A lone phenylalanine, set in a helix among arginines, alanines and polar residues, was the only aromatic side chain at this site on the monooxygenase YcnE from Pseudomonadota. The site was mostly helical, with loops and strands supplying the rest.

Target sequence: MATHMKTTALLKARPGKEGELIALLRSLASNSRSEPGNLRWDLWQDQHDETTFIIDELYSDIDSVQAHRATPHFRNYTSRINELATRTAVTSRPLDVVS

The binder was a nanobody (VHH), which started as: QVQLQESGGGLVQPGGSLRLSCAASGYLFSNKPMNWVRQAPGEGREWVSGIGGNPRNIYYADSVKGRFTIARDNVKNTLYLLMDSLKSDDTAVYYCARLTFDERTESGDDYWGQGTQVTVSS

Every effect on binding described here, like every structure, was predicted by computation rather than measured. In each round a script made one or two substitutions in the current lead, meaning the best design up to that point. Residues are numbered sequentially along each chain, not by an antibody scheme.

Round 1 changed the binder's Pro33 to Asn in CDR1 and Gly53 to Tyr in CDR2, and the modelled interaction got stronger. The starting design had no reliable placement on the target, whereas this one settled against the helical surface. Asn33 rested on the target's Gln66 and Ala67, while Tyr53 lay against the target's Asp63 and hydrogen-bonded to it through the backbone. This round alone could not divide the credit, and both substitutions went into the current lead.

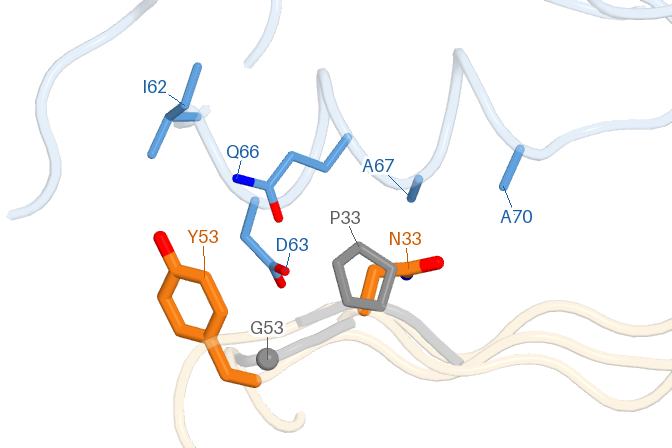
Pro33 to Asn and Gly53 to Tyr, with old side chains in gray, new ones in orange, and target residues including Asp63, Gln66 and Ala67 in blue. Only one of the repeated predictions is pictured each time, with dashes for its possible hydrogen bonds; the text counts only contacts that most of the models share.

Round 2 paired Asn54 to Val with Asn57 to Ser, both in CDR2, and was heavily disfavored by the calculation. Asn54 had hydrogen-bonded to the target's Asp61 and Asp63, and Asn57 to its Asp63 and Ser64. The variant could not be placed with confidence. Valine has no side-chain donor and serine has a shorter reach, so either could have upset this polar network.

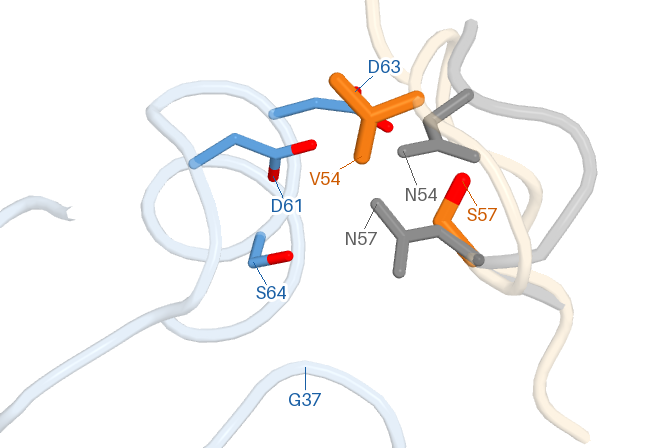
Asn54 to Val and Asn57 to Ser, overlaid on the earlier design's pose near target Asp61, Asp63 and Ser64.

In round 3, Asn33 to Phe and Tyr53 to Ser made the modelled interaction weaker. Phe33 still lay on the target's Gln66 and Ala67, and Ser53 traded packing against Asp63 for a side-chain hydrogen bond. Nearby, the binder's Asn54 lost its bond to target Asp61 and its packing on Asp63, while Asn57 took over those contacts and let go of Ser64. That reshuffle may have cost more than the new bond returned.

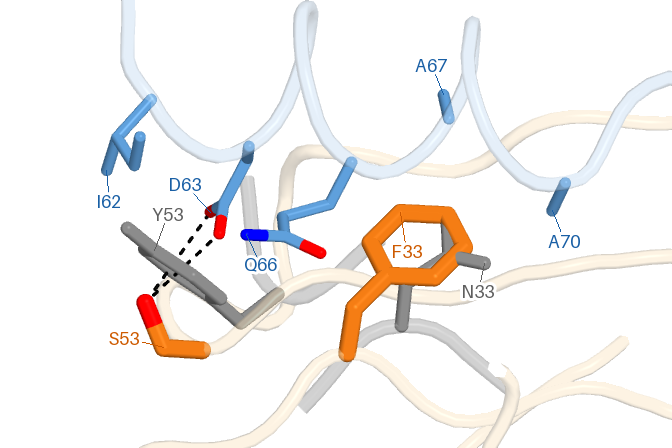
Asn33 to Phe and Tyr53 to Ser beside target Asp63, Gln66 and Ala67.

Round 4 tried Leu99 to Phe in CDR3, and the modelled interaction became far weaker. Leucine had sat against the target's Ala70, and with phenylalanine no dependable pose emerged. The larger, stiffer ring was perhaps hard to accommodate in this version of the interface.

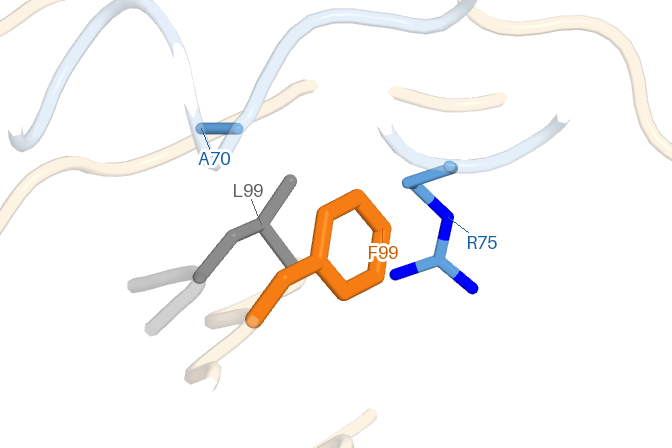
Leu99 to Phe with target Ala70 and Arg75.

Round 5 took Asn33 back to Pro, which the calculation disfavored. Proline kept the contact with the target's Gln66 but lost the one with Ala67. This isolated a benefit of Asn33, plausibly from covering more of the helix or from having the backbone NH that proline lacks.

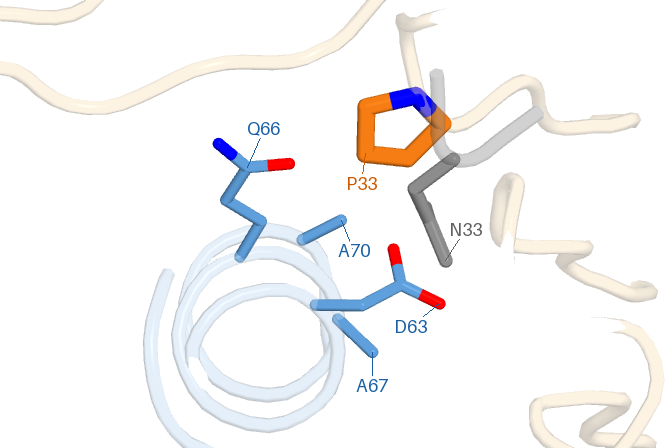
Asn33 to Pro near target Asp63, Gln66 and Ala67.

Lys32 to Tyr in CDR1, in round 6, left the modelled interaction much weaker. The lysine had made no persistent contact with the target, yet the variant had no convincing placement. The contacts did not explain this result.

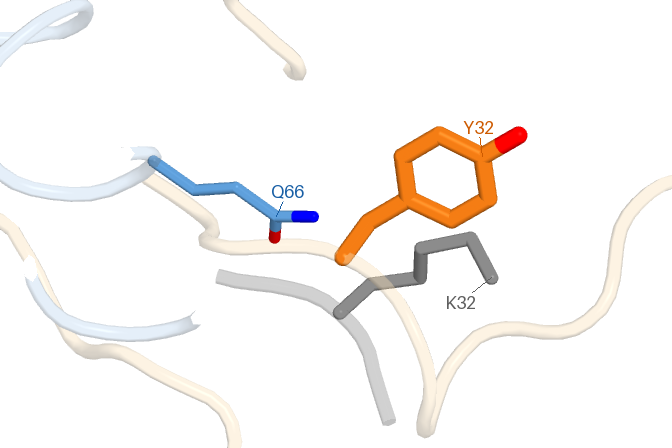
Lys32 to Tyr with target Gln66.

Round 7 changed Glu103 to Asp in CDR3 and was strongly disfavored in the calculation. Glutamate had lain along the target's Arg69 and formed salt bridges with Arg69 and Arg87. With aspartate, the pose became uncertain. The charge was the same but the side chain was a methylene shorter, which suggested that reach mattered here.

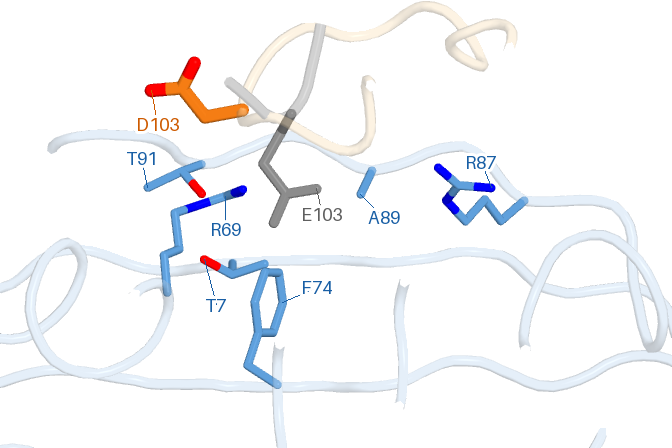
Glu103 to Asp among target Arg69, Phe74 and Arg87.

Round 8 combined Asn33 to Met with Arg56 to Tyr in CDR2, and the predicted interaction weakened sharply. Asn33 had been seated on the target's Gln66 and Ala67, whereas Arg56 only grazed its Pro36. The variant gave no trustworthy structure to inspect, and neither substitution could be blamed separately.

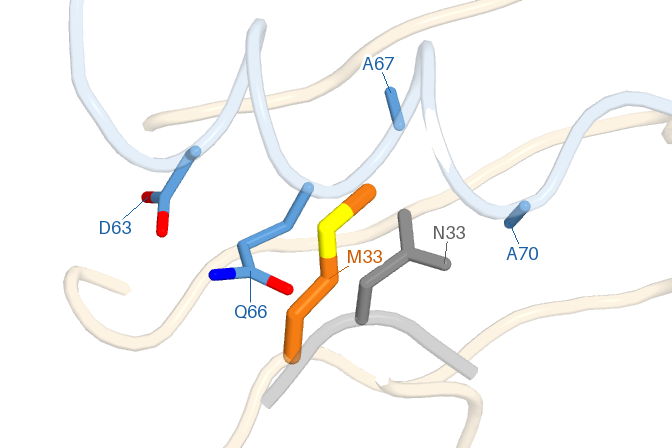
Asn33 to Met near target Gln66, Ala67 and Ala70.

Round 9 made Arg56 to Leu together with Asp110 to Trp in CDR3, a pair the calculation strongly disfavored. Arg56 had only its glancing contact with the target's Pro36, but Asp110 had held a salt bridge to the target's Arg75. Replacing that acid with a bulky neutral ring was a plausible reason the binder no longer settled, although the two changes were not separated.

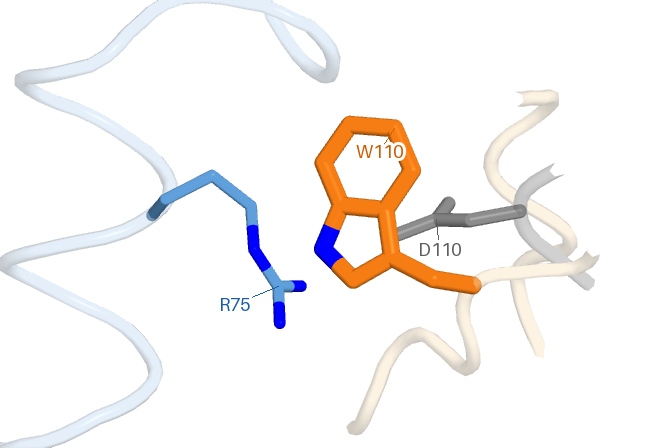
Asp110 to Trp with target Arg75.

With Leu99 to Tyr in round 10, the modelled interaction was far weaker. Leucine's contact with the target's Ala70 gave way to an ill-defined pose. Both aromatics tried here had now fared badly in this lead, pointing to size or shape more than to tyrosine's hydroxyl.

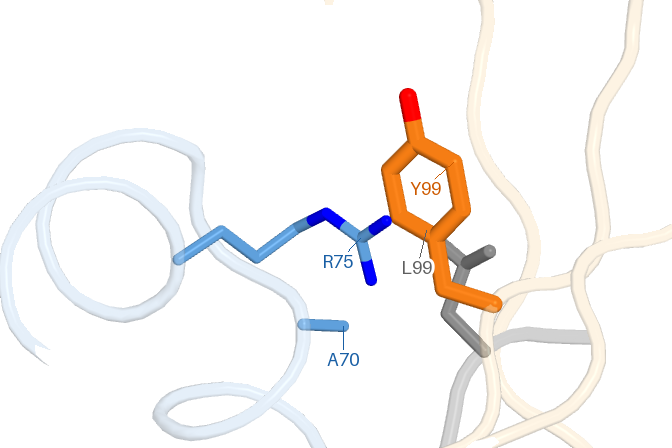
Leu99 to Tyr beside target Ala70 and Arg75.

Round 11 changed Gly108 to Arg in CDR3, and the calculation favored it. Glycine had made no lasting contact, but the arginine lay against the target's Arg75 and hydrogen-bonded to its backbone. The binder's Leu99 also gained contact with Arg75. Positive charges ended up close together, but the packing and hydrogen bond apparently outweighed the repulsion, perhaps helped by the binder's acidic Asp110. Arg108 joined the current lead.

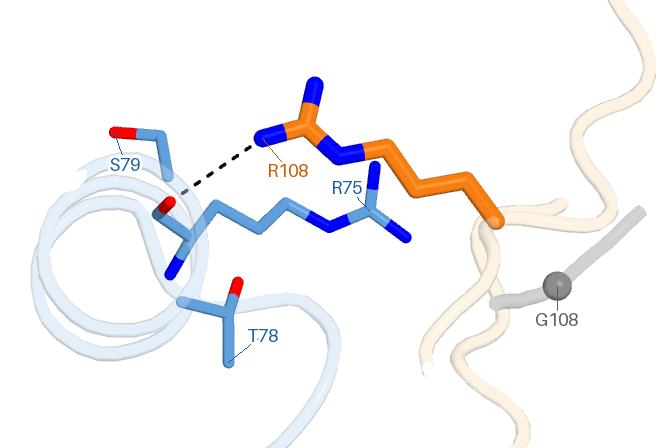
Gly108 to Arg with target Arg75, Thr78 and Ser79.

Round 12 tried Asn33 to Phe alone, and the modelled interaction was essentially unchanged. In this lead, Asn33 hydrogen-bonded to the backbone of target Asp63. Phe33 instead bonded through its own backbone to Gln66, kept the packing on Gln66 and Ala67, and reached Ala70. The binder's Glu103 gained contact with target Ala89 and Val90, but Tyr53 and Asn54 stopped packing against Asp63, and Asn54 lost its bond to Asp61. Gains and losses seemed to cancel, and Asn33 stayed.

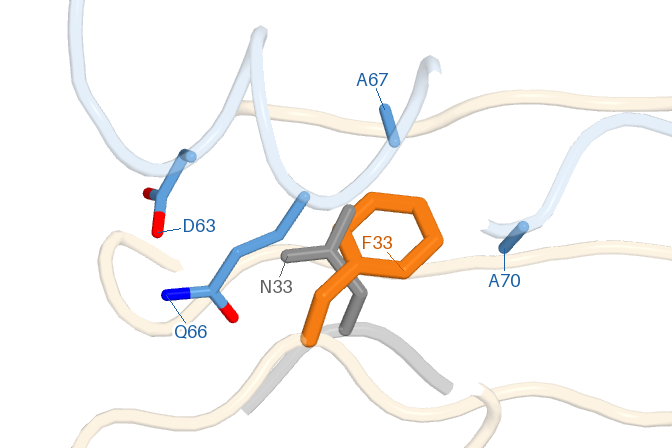
Asn33 to Phe near target Asp63, Gln66, Ala67 and Ala70.

Glu106 to Val in CDR3, in round 13, weakened the modelled interaction. Glutamate had lightly touched the target's Arg87, while valine merely brushed its Asn82. Opposite charges attract even without close packing, so losing the acid near Arg87 was a likely cost.

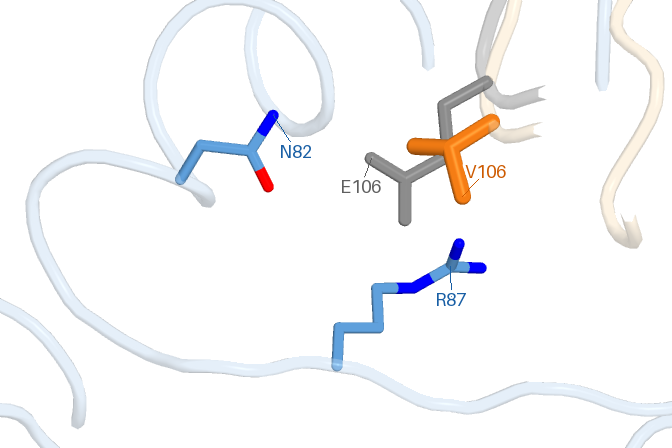
Glu106 to Val with target Asn82 and Arg87.

Round 14 repeated Leu99 to Phe, now with Arg108 present, and it made little difference to the calculation. Like leucine, the ring contacted the target's Ala70 and Arg75, though the binder's Thr100 lost a backbone hydrogen bond to Arg75. Leu99 was kept. Since the same substitution had been very costly in round 4, Arg108 may have steadied CDR3 enough to tolerate the ring.

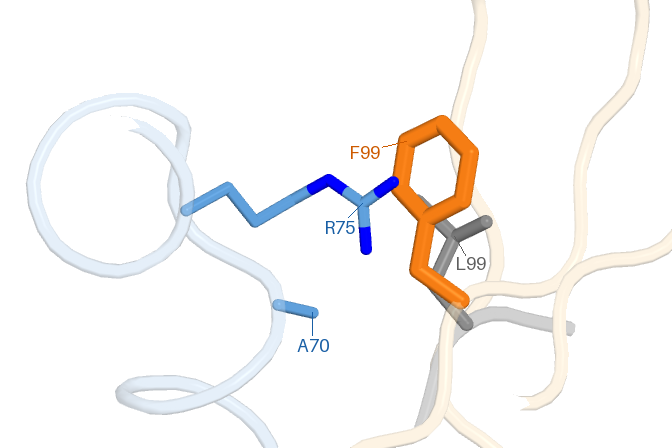
Leu99 to Phe next to target Ala70 and Arg75.

In round 15, Asn35 to Tyr in CDR1 made the predicted interaction much weaker. Asparagine had only skimmed the target's Ala70, and the tyrosine variant found no reliable pose. There may have been too little room for a large ring, either against the target or within the nanobody.

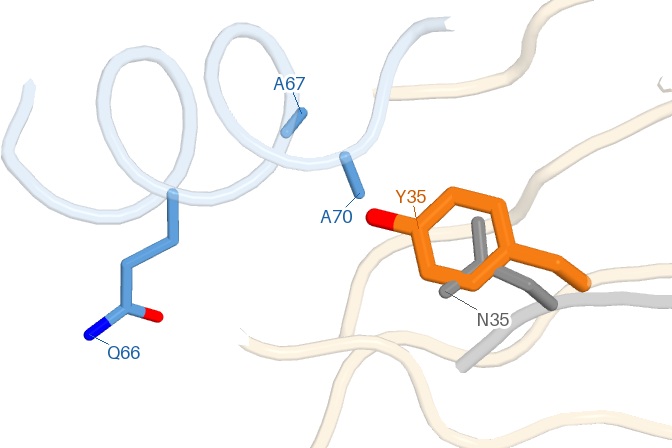
Asn35 to Tyr near target Gln66, Ala67 and Ala70.

Round 16 changed Asn57 to Gln, which the calculation disfavored by a wide margin. The longer amide kept the hydrogen bond to the target's Ser64 but exchanged Asp63 for Ser60. Although the binder's Pro55 gained contact with target Asp61, Asn54 lost its bond to Asp61 and its packing on Asp63, and Leu99 came away from Arg75. One extra methylene appeared sufficient to shift the interface out of register.

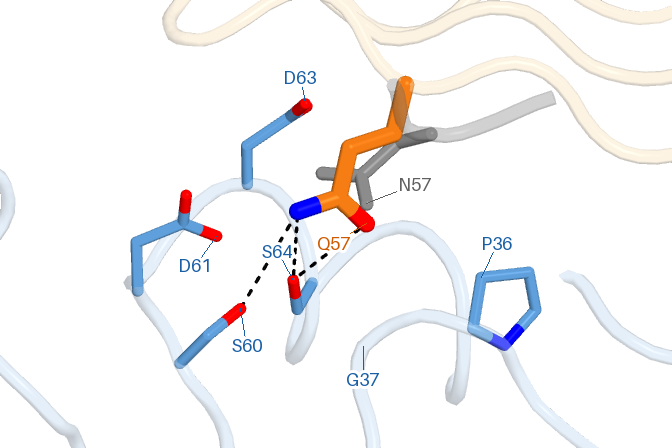
Asn57 to Gln among target Ser60, Asp61, Asp63 and Ser64.

Round 17 changed Arg56 to Ile, and the modelled interaction grew stronger. In the current lead, the arginine had formed a salt bridge with the target's Asp61. Isoleucine gave that up for light touches on the target's Pro36, Gly37, Ser60 and Ser64. These contacts did not clearly explain the gain, though exposed salt bridges are often worth little and a compact side chain may have suited these loops better. Ile56 was carried forward.

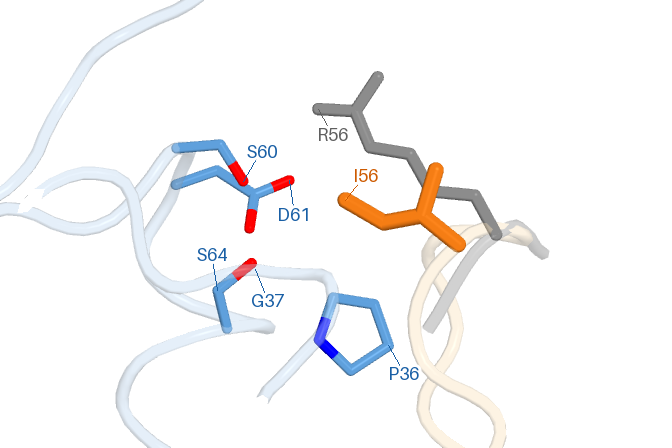
Arg56 to Ile with target Pro36, Gly37, Ser60, Asp61 and Ser64.

Returning Tyr53 to Gly in round 18 left the predicted interaction about level. The packing against the target's Asp63 disappeared, but the backbone hydrogen bond to it survived. By this stage the main chain seemed to supply the useful contact at this position. The current lead retained Tyr53.

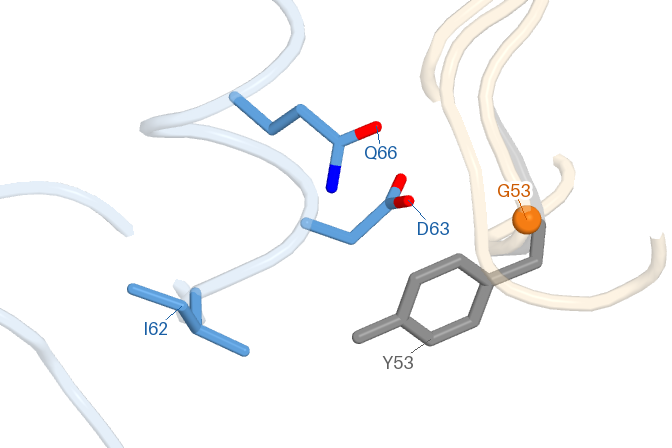
Tyr53 to Gly beside target Ile62, Asp63 and Gln66.

Round 19 changed Phe101 to Leu in CDR3, and the modelled interaction got far weaker. The ring had nestled against the target's Arg69, Thr78 and Phe74, the site's lone aromatic, whereas leucine reached only Phe74. The binder's Leu99 also lost contact with target Arg75, and a new bond from Asn33 to the backbone of target Gln66 did not compensate. Hydrophobicity alone seemed insufficient without the breadth of the ring.

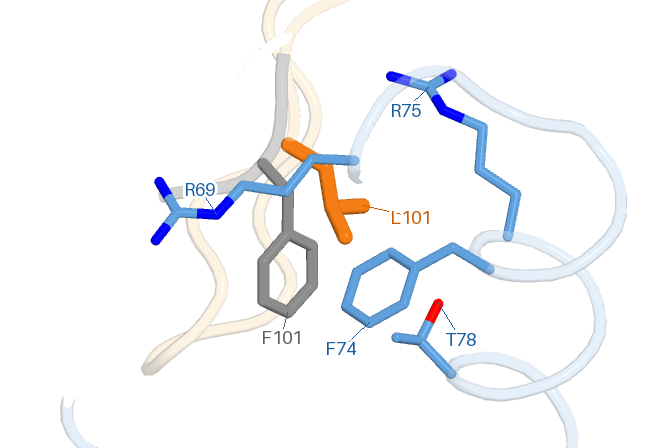
Phe101 to Leu among target Arg69, Phe74, Arg75 and Thr78.

The best design overall was the lead from round 17, carrying Pro33 to Asn, Gly53 to Tyr, Arg56 to Ile and Gly108 to Arg. The calculation favored it far above the start, with moderate confidence in the predicted interface.

Its sequence was: QVQLQESGGGLVQPGGSLRLSCAASGYLFSNKNMNWVRQAPGEGREWVSGIGYNPINIYYADSVKGRFTIARDNVKNTLYLLMDSLKSDDTAVYYCARLTFDERTESRDDYWGQGTQVTVSS

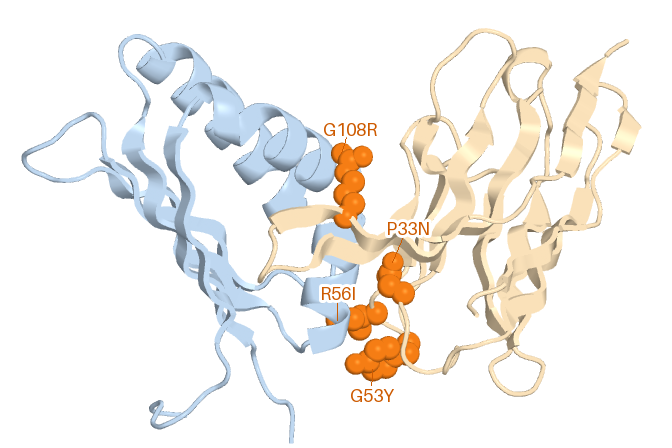
The whole final complex, with the target in pale blue, the binder in pale orange, and side chains that differ from the start as orange spheres.

Against the basic part of this target, the predictions favored a CDR3 that combined an aromatic ring with acids. The binder's Phe101 covered target Arg69, Phe74 and Thr78, while its Glu103, Glu106 and Asp110 paired in the final model with target Arg69, Arg87 and Arg75, respectively. Arginine was favored at binder position 108, where it could lie along target Arg75 and bond to its backbone despite the like charge. Leucine was the safest choice at 99, with phenylalanine tolerated only once Arg108 was present.

Around the target's Asp61, Asp63 and Ser64, the predictions favored short amides at binder positions 54 and 57, with the clearest evidence for Asn57. Position 53 offered a backbone hydrogen bond, and isoleucine was preferred to arginine at 56. At 33, asparagine did better than proline against target Gln66 and Ala67, and phenylalanine matched it when tried alone. The binder's Trp47 on target Pro72, and its Tyr59 on target Glu35, Pro36 and Ala67, completed the interface but were never varied.

The predictions argued against shortening Glu103, lengthening Asn57, shrinking Phe101, removing the CDR3 acids, or putting tyrosine at binder positions 32, 35 or 99. Even substitutions that kept the charge or functional group were strongly disfavored at 57 and 103, so side-chain length appeared to matter as much as chemistry.